Q: The target is SWR1-complex protein 7 (SWC7) from Kluyveromyces lactis.

Target sequence: MSTQNDSIALLLLQITLYHQQELAHADSSLSLDELLVEPIVDNTVVEKFTSHSMVQIYAPELAPLNIRSIKGLISDLFTNTNIQEPKNLITLANHYYSERLNYLQEEKIPELIQQMKDEYRKLAE

Starting antibody Fv, numbered sequentially along each chain: VH: EVQLVESGGGLVQPGGSLRLSCAASGFTFSSYKMNWVRQAPGKGLEWVSYINTDSDYILYADSVKGRFTISRDNAKNSLSLQMNSLRDEDTAVYYCARDSTKVTGWVQEWYGMDVWGQGTTVTVSS VL: DIQMTQSPSSVSASVGDRVTITCRASQGIRSWLAWYQQKPGKAPKFLIYKASSLQSGVPSRFSGSGSGTDFTLTISSLQPEDFATYYCQQSMRFPYTFGGGTKVEIK

Predicted complex (target, then binder):
Amino acid sequence: MSTQNDSIALLLLQITLYHQQELAHADSSLSLDELLVEPIVDNTVVEKFTSHSMVQIYAPELAPLNIRSIKGLISDLFTNTNIQEPKNLITLANHYYSERLNYLQEEKIPELIQQMKDEYRKLAE
Amino acid sequence: EVQLVESGGGLVQPGGSLRLSCAASGFTFSSYKMNWVRQAPGKGLEWVSYINTDSDYILYADSVKGRFTISRDNAKNSLSLQMNSLRDEDTAVYYCARDSTKVTGWVQEWYGMDVWGQGTTVTVSS
Amino acid sequence: DIQMTQSPSSVSASVGDRVTITCRASQGIRSWLAWYQQKPGKAPKFLIYKASSLQSGVPSRFSGSGSGTDFTLTISSLQPEDFATYYCQQSMRFPYTFGGGTKVEIK
């Protein structure tokens, strides 16, 4: 999982996380606290992720992945993401959300503002 | 104004079929989970079915499972309930109801049903 | 399934009276309980969510309390428009289940 795919990692975590909450809400034998650490990854998660427009457009190599491969991606997120909090779907999702927000605030938005200033300067000439 | 309007109720014989519709307006329909709830004459409320925003998580009360099918069309802001193999005990006013799920951060909380239609009456009688 | 037991089944009361309705869940539902008001021929109206939070537009004479298994709805000073049937509903787990209702009538 590459770092240009922080948005893709966040998407996978979000889809997985919301699915666990719905499963626990519908089935009293399921514990959300346990699912946050060891999520159920079923065809619903796989189909929502692989068919998502962000995957189709920005990570098309992931679109043909099967359930075993998607489980592997989630396992890799748990293993490879370096955070101080205990790892679960929520803390991982917060991490990737914060990384994306920092990128937008510190790099992308200033870059776009500078481009708009340059275009305005050209028009004023 | 937030509004739900049911239609399609009527008189039908046992074993018959009926399709209920619910038209939503005044809010972003595709962002809300939806329910059907029914009320038999002189009786209390009974939850019938639930559908999430993208139709990939659907639940039914045991009393209707296998006979009723909930669906939604987000492009048309509509919710539907296909009712097959109708029985006398299905006689009720049927309400569509907006689920009031709130998300704070990543946590979903289910608060109940905050918007209801006025209902459509289904009568199953020979 | 979580059973909701509501009591009393009916209350005879006068305008200005304090009315208390109880709702008991067969298992813990934390604070995931809603209250509805229903007038004859009308759809239920959402009053209270999360056991004690008042829905927008609902008069402050309505209040809810409780957590776990025992919940109450209180009308501090009954008004003519409050004569209705009241239902509790748990939203902790599917199937959503309702109490049997409490009819509040004119004494």

All structures and binding outcomes here come from computation, not measurement.

What does light F94R, in CDR-L3, do?

A: Predicted binding is about the same, so the starting design remains the parent. Light Phe94 rests against target His25 and Ala26, with a backbone hydrogen bond to His25. Arginine gives up Ala26 but adds a salt bridge to target Glu22 and another bond to His25, so gains and losses may cancel.

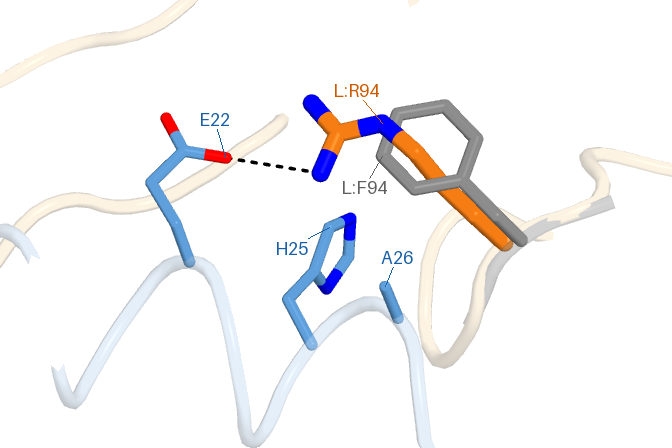
Light F94R, with the old side chain gray, the new one orange, and target Glu22, His25 and Ala26 blue. Here and below, any dashes link polar atoms that lie close in one sampled model; the discussion ignores those that don't recur across predictions.

Q: And light F94Y?

A: The modelled interaction gets much stronger, and this candidate becomes the parent. Tyrosine keeps the same contacts as phenylalanine. Elsewhere, heavy Tyr50 and Asn52 gain hydrogen bonds to target Glu22 and Tyr18, respectively, while a few other contacts disappear. These shifts do not clearly explain so large a gain.

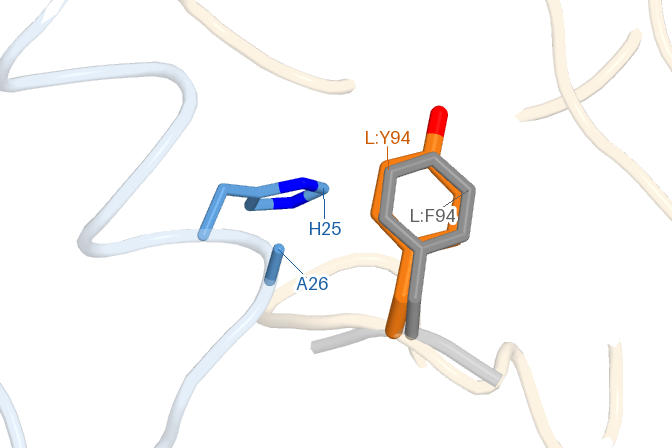
Light F94Y with target His25 and Ala26.

Q: What about light R93F, next door?

A: It is roughly level by the score and is not kept. Both side chains lie against target Ser28, and losing arginine's hydrogen bond to the backbone of target Ala24 appears to cost little.

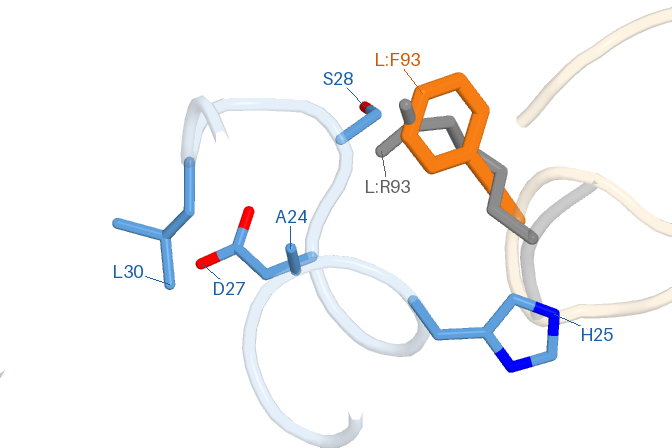
Light R93F with target Ala24, His25 and Ser28.

Q: How does heavy V107F, in CDR-H3, fare?

A: The modelled interaction is essentially unchanged, so valine stays. Heavy Val107 only grazes target Gln21 and Ile90. Phenylalanine reaches target Leu32 and Ile90, but the extra hydrophobic contact brings no net benefit.

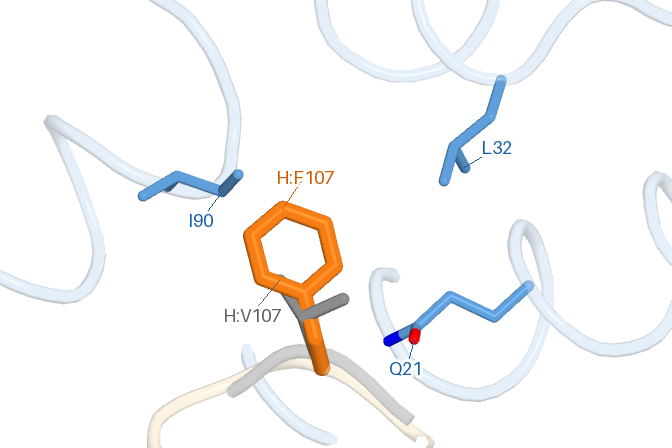
Heavy V107F with target Gln21, Leu32 and Ile90.

Q: And heavy V107S?

A: This is a far poorer predicted binder, and it is dropped. The antibody can no longer be placed reliably on the target. A small polar side chain may suit the area near target Ile90 badly, though valine's marginal contacts hardly explain the size of the loss.

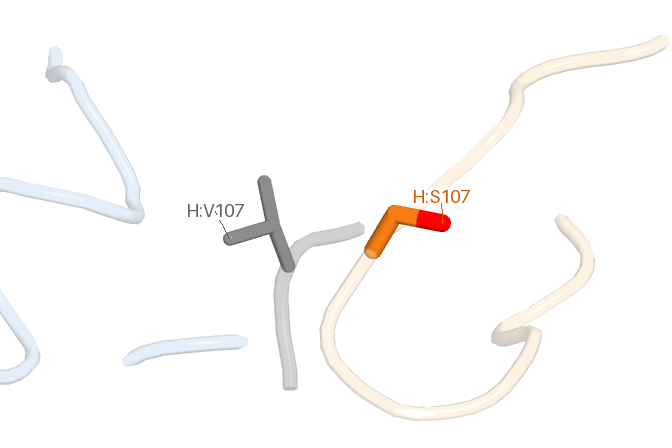
Heavy V107S, with the parent laid onto the new pose.

Q: What happens with light Y94E?

A: The candidate is far inferior by the score, so tyrosine stays. Its position on the target is uncertain. Plausibly, it suffers from losing the ring against target His25 and Ala26 and from bringing a negative charge near target Glu22.

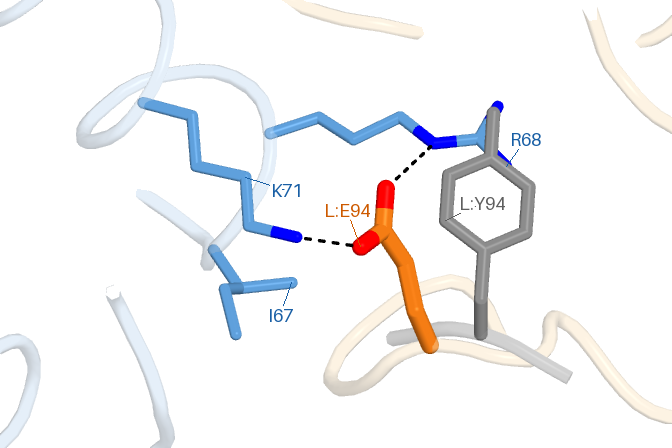
Light Y94E, with the parent laid onto the new pose, beside target Ile67, Arg68 and Lys71.

Q: What does heavy V107L do?

A: The modelled interaction gets stronger, and the substitution is carried forward. Leucine settles against target Gln21 and Ile90, which valine only brushes. Heavy Gln108 and Trp110 also gain hydrogen bonds to target Glu22 and His25, respectively. Since phenylalanine gives no benefit, shape seems to matter along with hydrophobicity.

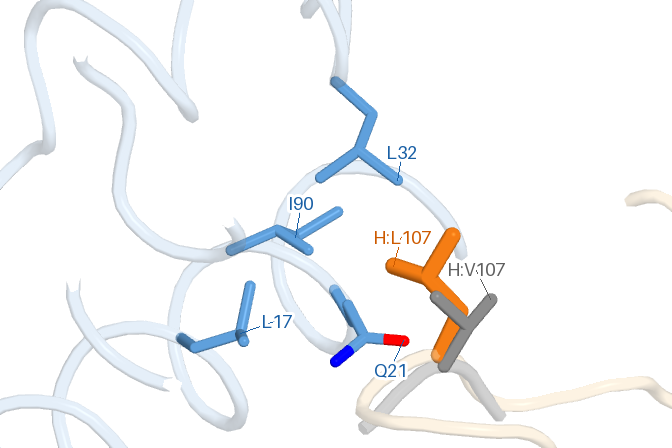
Heavy V107L with target Leu17, Gln21, Leu32 and Ile90.

Q: How about heavy W106L, in the same loop?

A: It is a poorer predicted binder, and the parent stands. Heavy Trp106 spans target Leu10, Gln14, Leu17, Ala93 and Tyr97 and hydrogen-bonds to Asn94. Of these, leucine retains only Leu17 and Ala93, suggesting that it is too small to cover this helical surface.

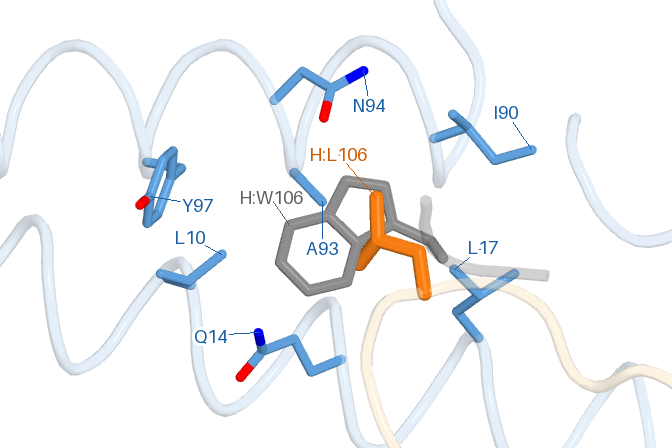
Heavy W106L with target Leu10, Gln14, Leu17, Ala93, Asn94 and Tyr97.

Q: And heavy W110R, further along CDR-H3?

A: The modelled interaction gets much weaker, so tryptophan is retained. In the parent, heavy Trp110 lies against target His25 and hydrogen-bonds to it. With arginine, no dependable arrangement emerges, perhaps because a flexible, charged chain cannot replace the broad ring.

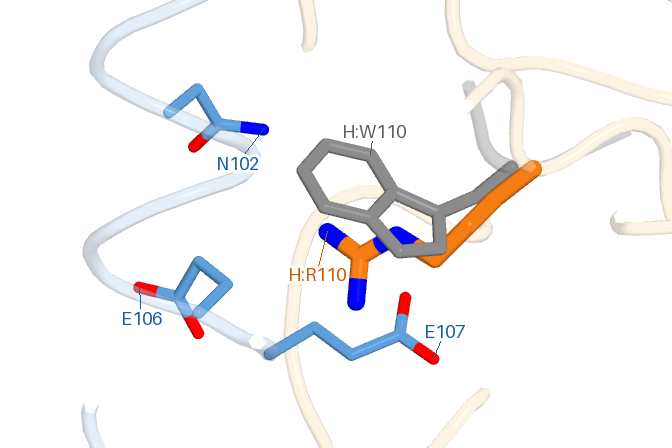
Heavy W110R, with the parent laid onto the new pose, beside target Asn102, Glu106 and Glu107.

Q: What comes of heavy L59K/L107V, in CDR-H2 and CDR-H3?

A: The pair is inferior by the score and is set aside. Heavy Lys59 scarcely reaches target Ala26, where leucine makes good contact, and heavy Val107 draws back from target Gln21 and Ile90. The reversion probably contributes, given the earlier comparison at heavy 107, but lysine's share is not isolated.

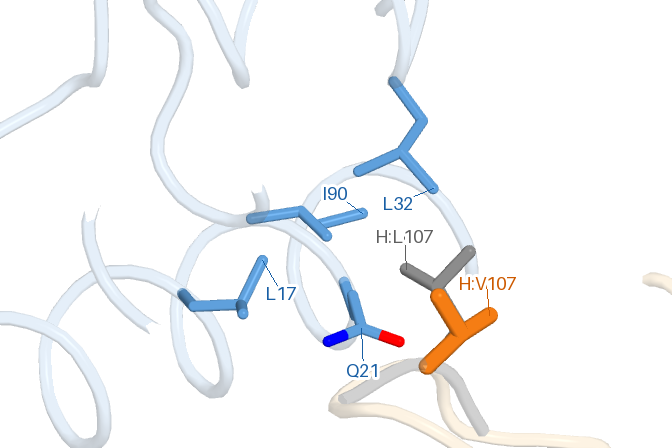
Heavy L107V with target Leu17, Gln21, Leu32 and Ile90.

Q: What about heavy K33N/L59Y, in CDR-H1 and CDR-H2, together with light M92H in CDR-L3?

A: This candidate is a better predicted binder and becomes the parent. Heavy Lys33's salt bridge to target Glu22 disappears, and asparagine only skims target Tyr18. Heavy Tyr59 keeps the contact with target Ala26 and hydrogen-bonds to Glu22, which also gains a bond from light Tyr94 while losing one from heavy Tyr50. Light His92 preserves methionine's backbone bond to target His25. The new bonds may offset the lost ones, but no single substitution can take the credit.

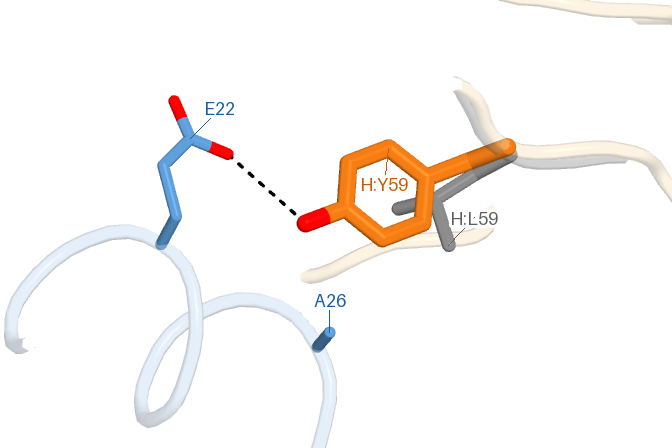
Heavy L59Y with target Glu22 and Ala26.

Q: How does heavy W106R compare?

A: The modelled interaction gets weaker, so tryptophan stays. Arginine still bonds to target Asn94 and touches Ala93 and Tyr97, adding Ile90. However, it loses target Leu10, Gln14 and Leu17 and the backbone bond to Gln21. Like leucine, it seems to do only part of tryptophan's job.

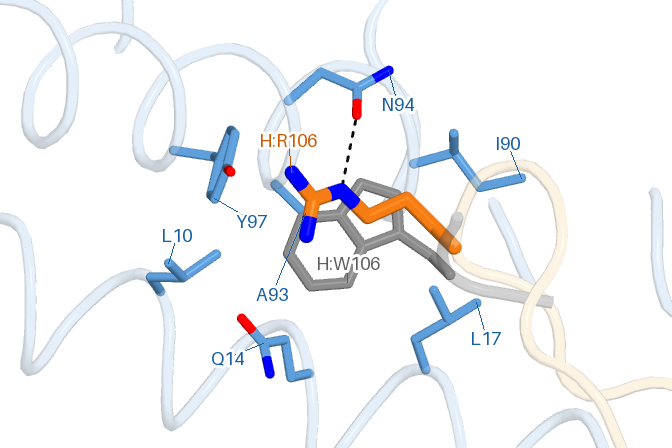
Heavy W106R with target Leu10, Gln14, Leu17, Ile90, Asn94 and Tyr97.

Q: And heavy Y59N/Q108V?

A: It is slightly inferior by the score and is not adopted. Heavy Asn59 loses the bond to target Glu22 and most of the contact with Ala26. Heavy Val108 keeps glutamine's contact with target Tyr18 and backbone bond to Gln21, and now also leans on Gln21. The loss at heavy 59 may be responsible, but the two effects cannot be separated.

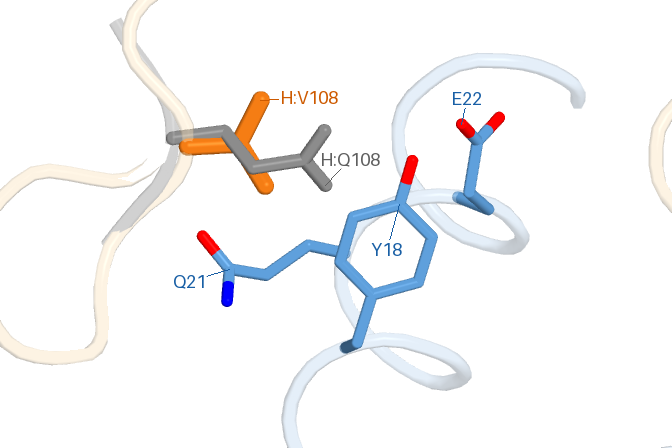
Heavy Q108V with target Tyr18, Gln21 and Glu22.

Q: What does light Y94T do?

A: It gives a poorer predicted binder, leaving the parent in place. Threonine keeps the backbone bond to target His25 but loses the packing against His25 and Ala26 and the bond to Glu22. Its hydroxyl probably sits on too short a side chain to stand in for tyrosine's.

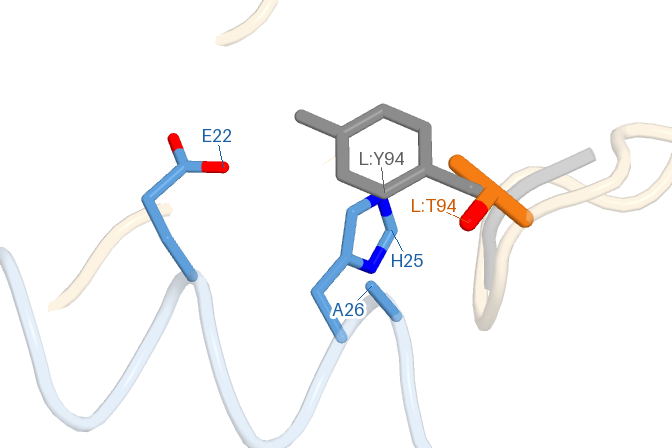
Light Y94T with target Glu22, His25 and Ala26.

Q: Which candidate ranks highest overall?

A: The one carrying heavy K33N/L59Y/V107L and light M92H/F94Y. It is far superior to the start by the score, and its interface is predicted with confidence.

Its sequence: VH: EVQLVESGGGLVQPGGSLRLSCAASGFTFSSYNMNWVRQAPGKGLEWVSYINTDSDYIYYADSVKGRFTISRDNAKNSLSLQMNSLRDEDTAVYYCARDSTKVTGWLQEWYGMDVWGQGTTVTVSS VL: DIQMTQSPSSVSASVGDRVTITCRASQGIRSWLAWYQQKPGKAPKFLIYKASSLQSGVPSRFSGSGSGTDFTLTISSLQPEDFATYYCQQSHRYPYTFGGGTKVEIK

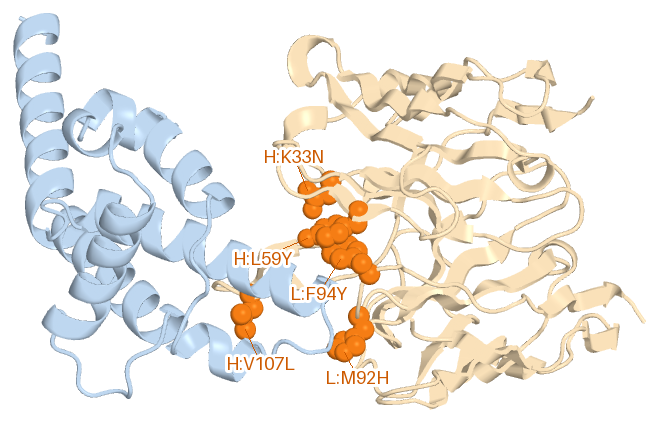
The whole complex, with the target pale blue, the binder pale orange and side chains that differ from the start as orange spheres.

Q: What does this target want from a binder?

A: The predictions favor tryptophan at heavy 106, covering the helical surface around target Leu17 and Tyr97, and leucine at heavy 107 against target Gln21 and Ile90. Around target His25, they favor the rings of heavy Trp110 and light Tyr94, supported by backbone bonds from CDR-L3. In the top candidate, tyrosines at heavy 59 and light 94 bond to target Glu22, while heavy Asp54 and Asp56, never varied, pair with target Lys48.

Light 93 appears more tolerant, accepting arginine or phenylalanine. The predictions argue against leucine or arginine at heavy 106, serine at heavy 107, arginine at heavy 110, and an acidic or short side chain at light 94.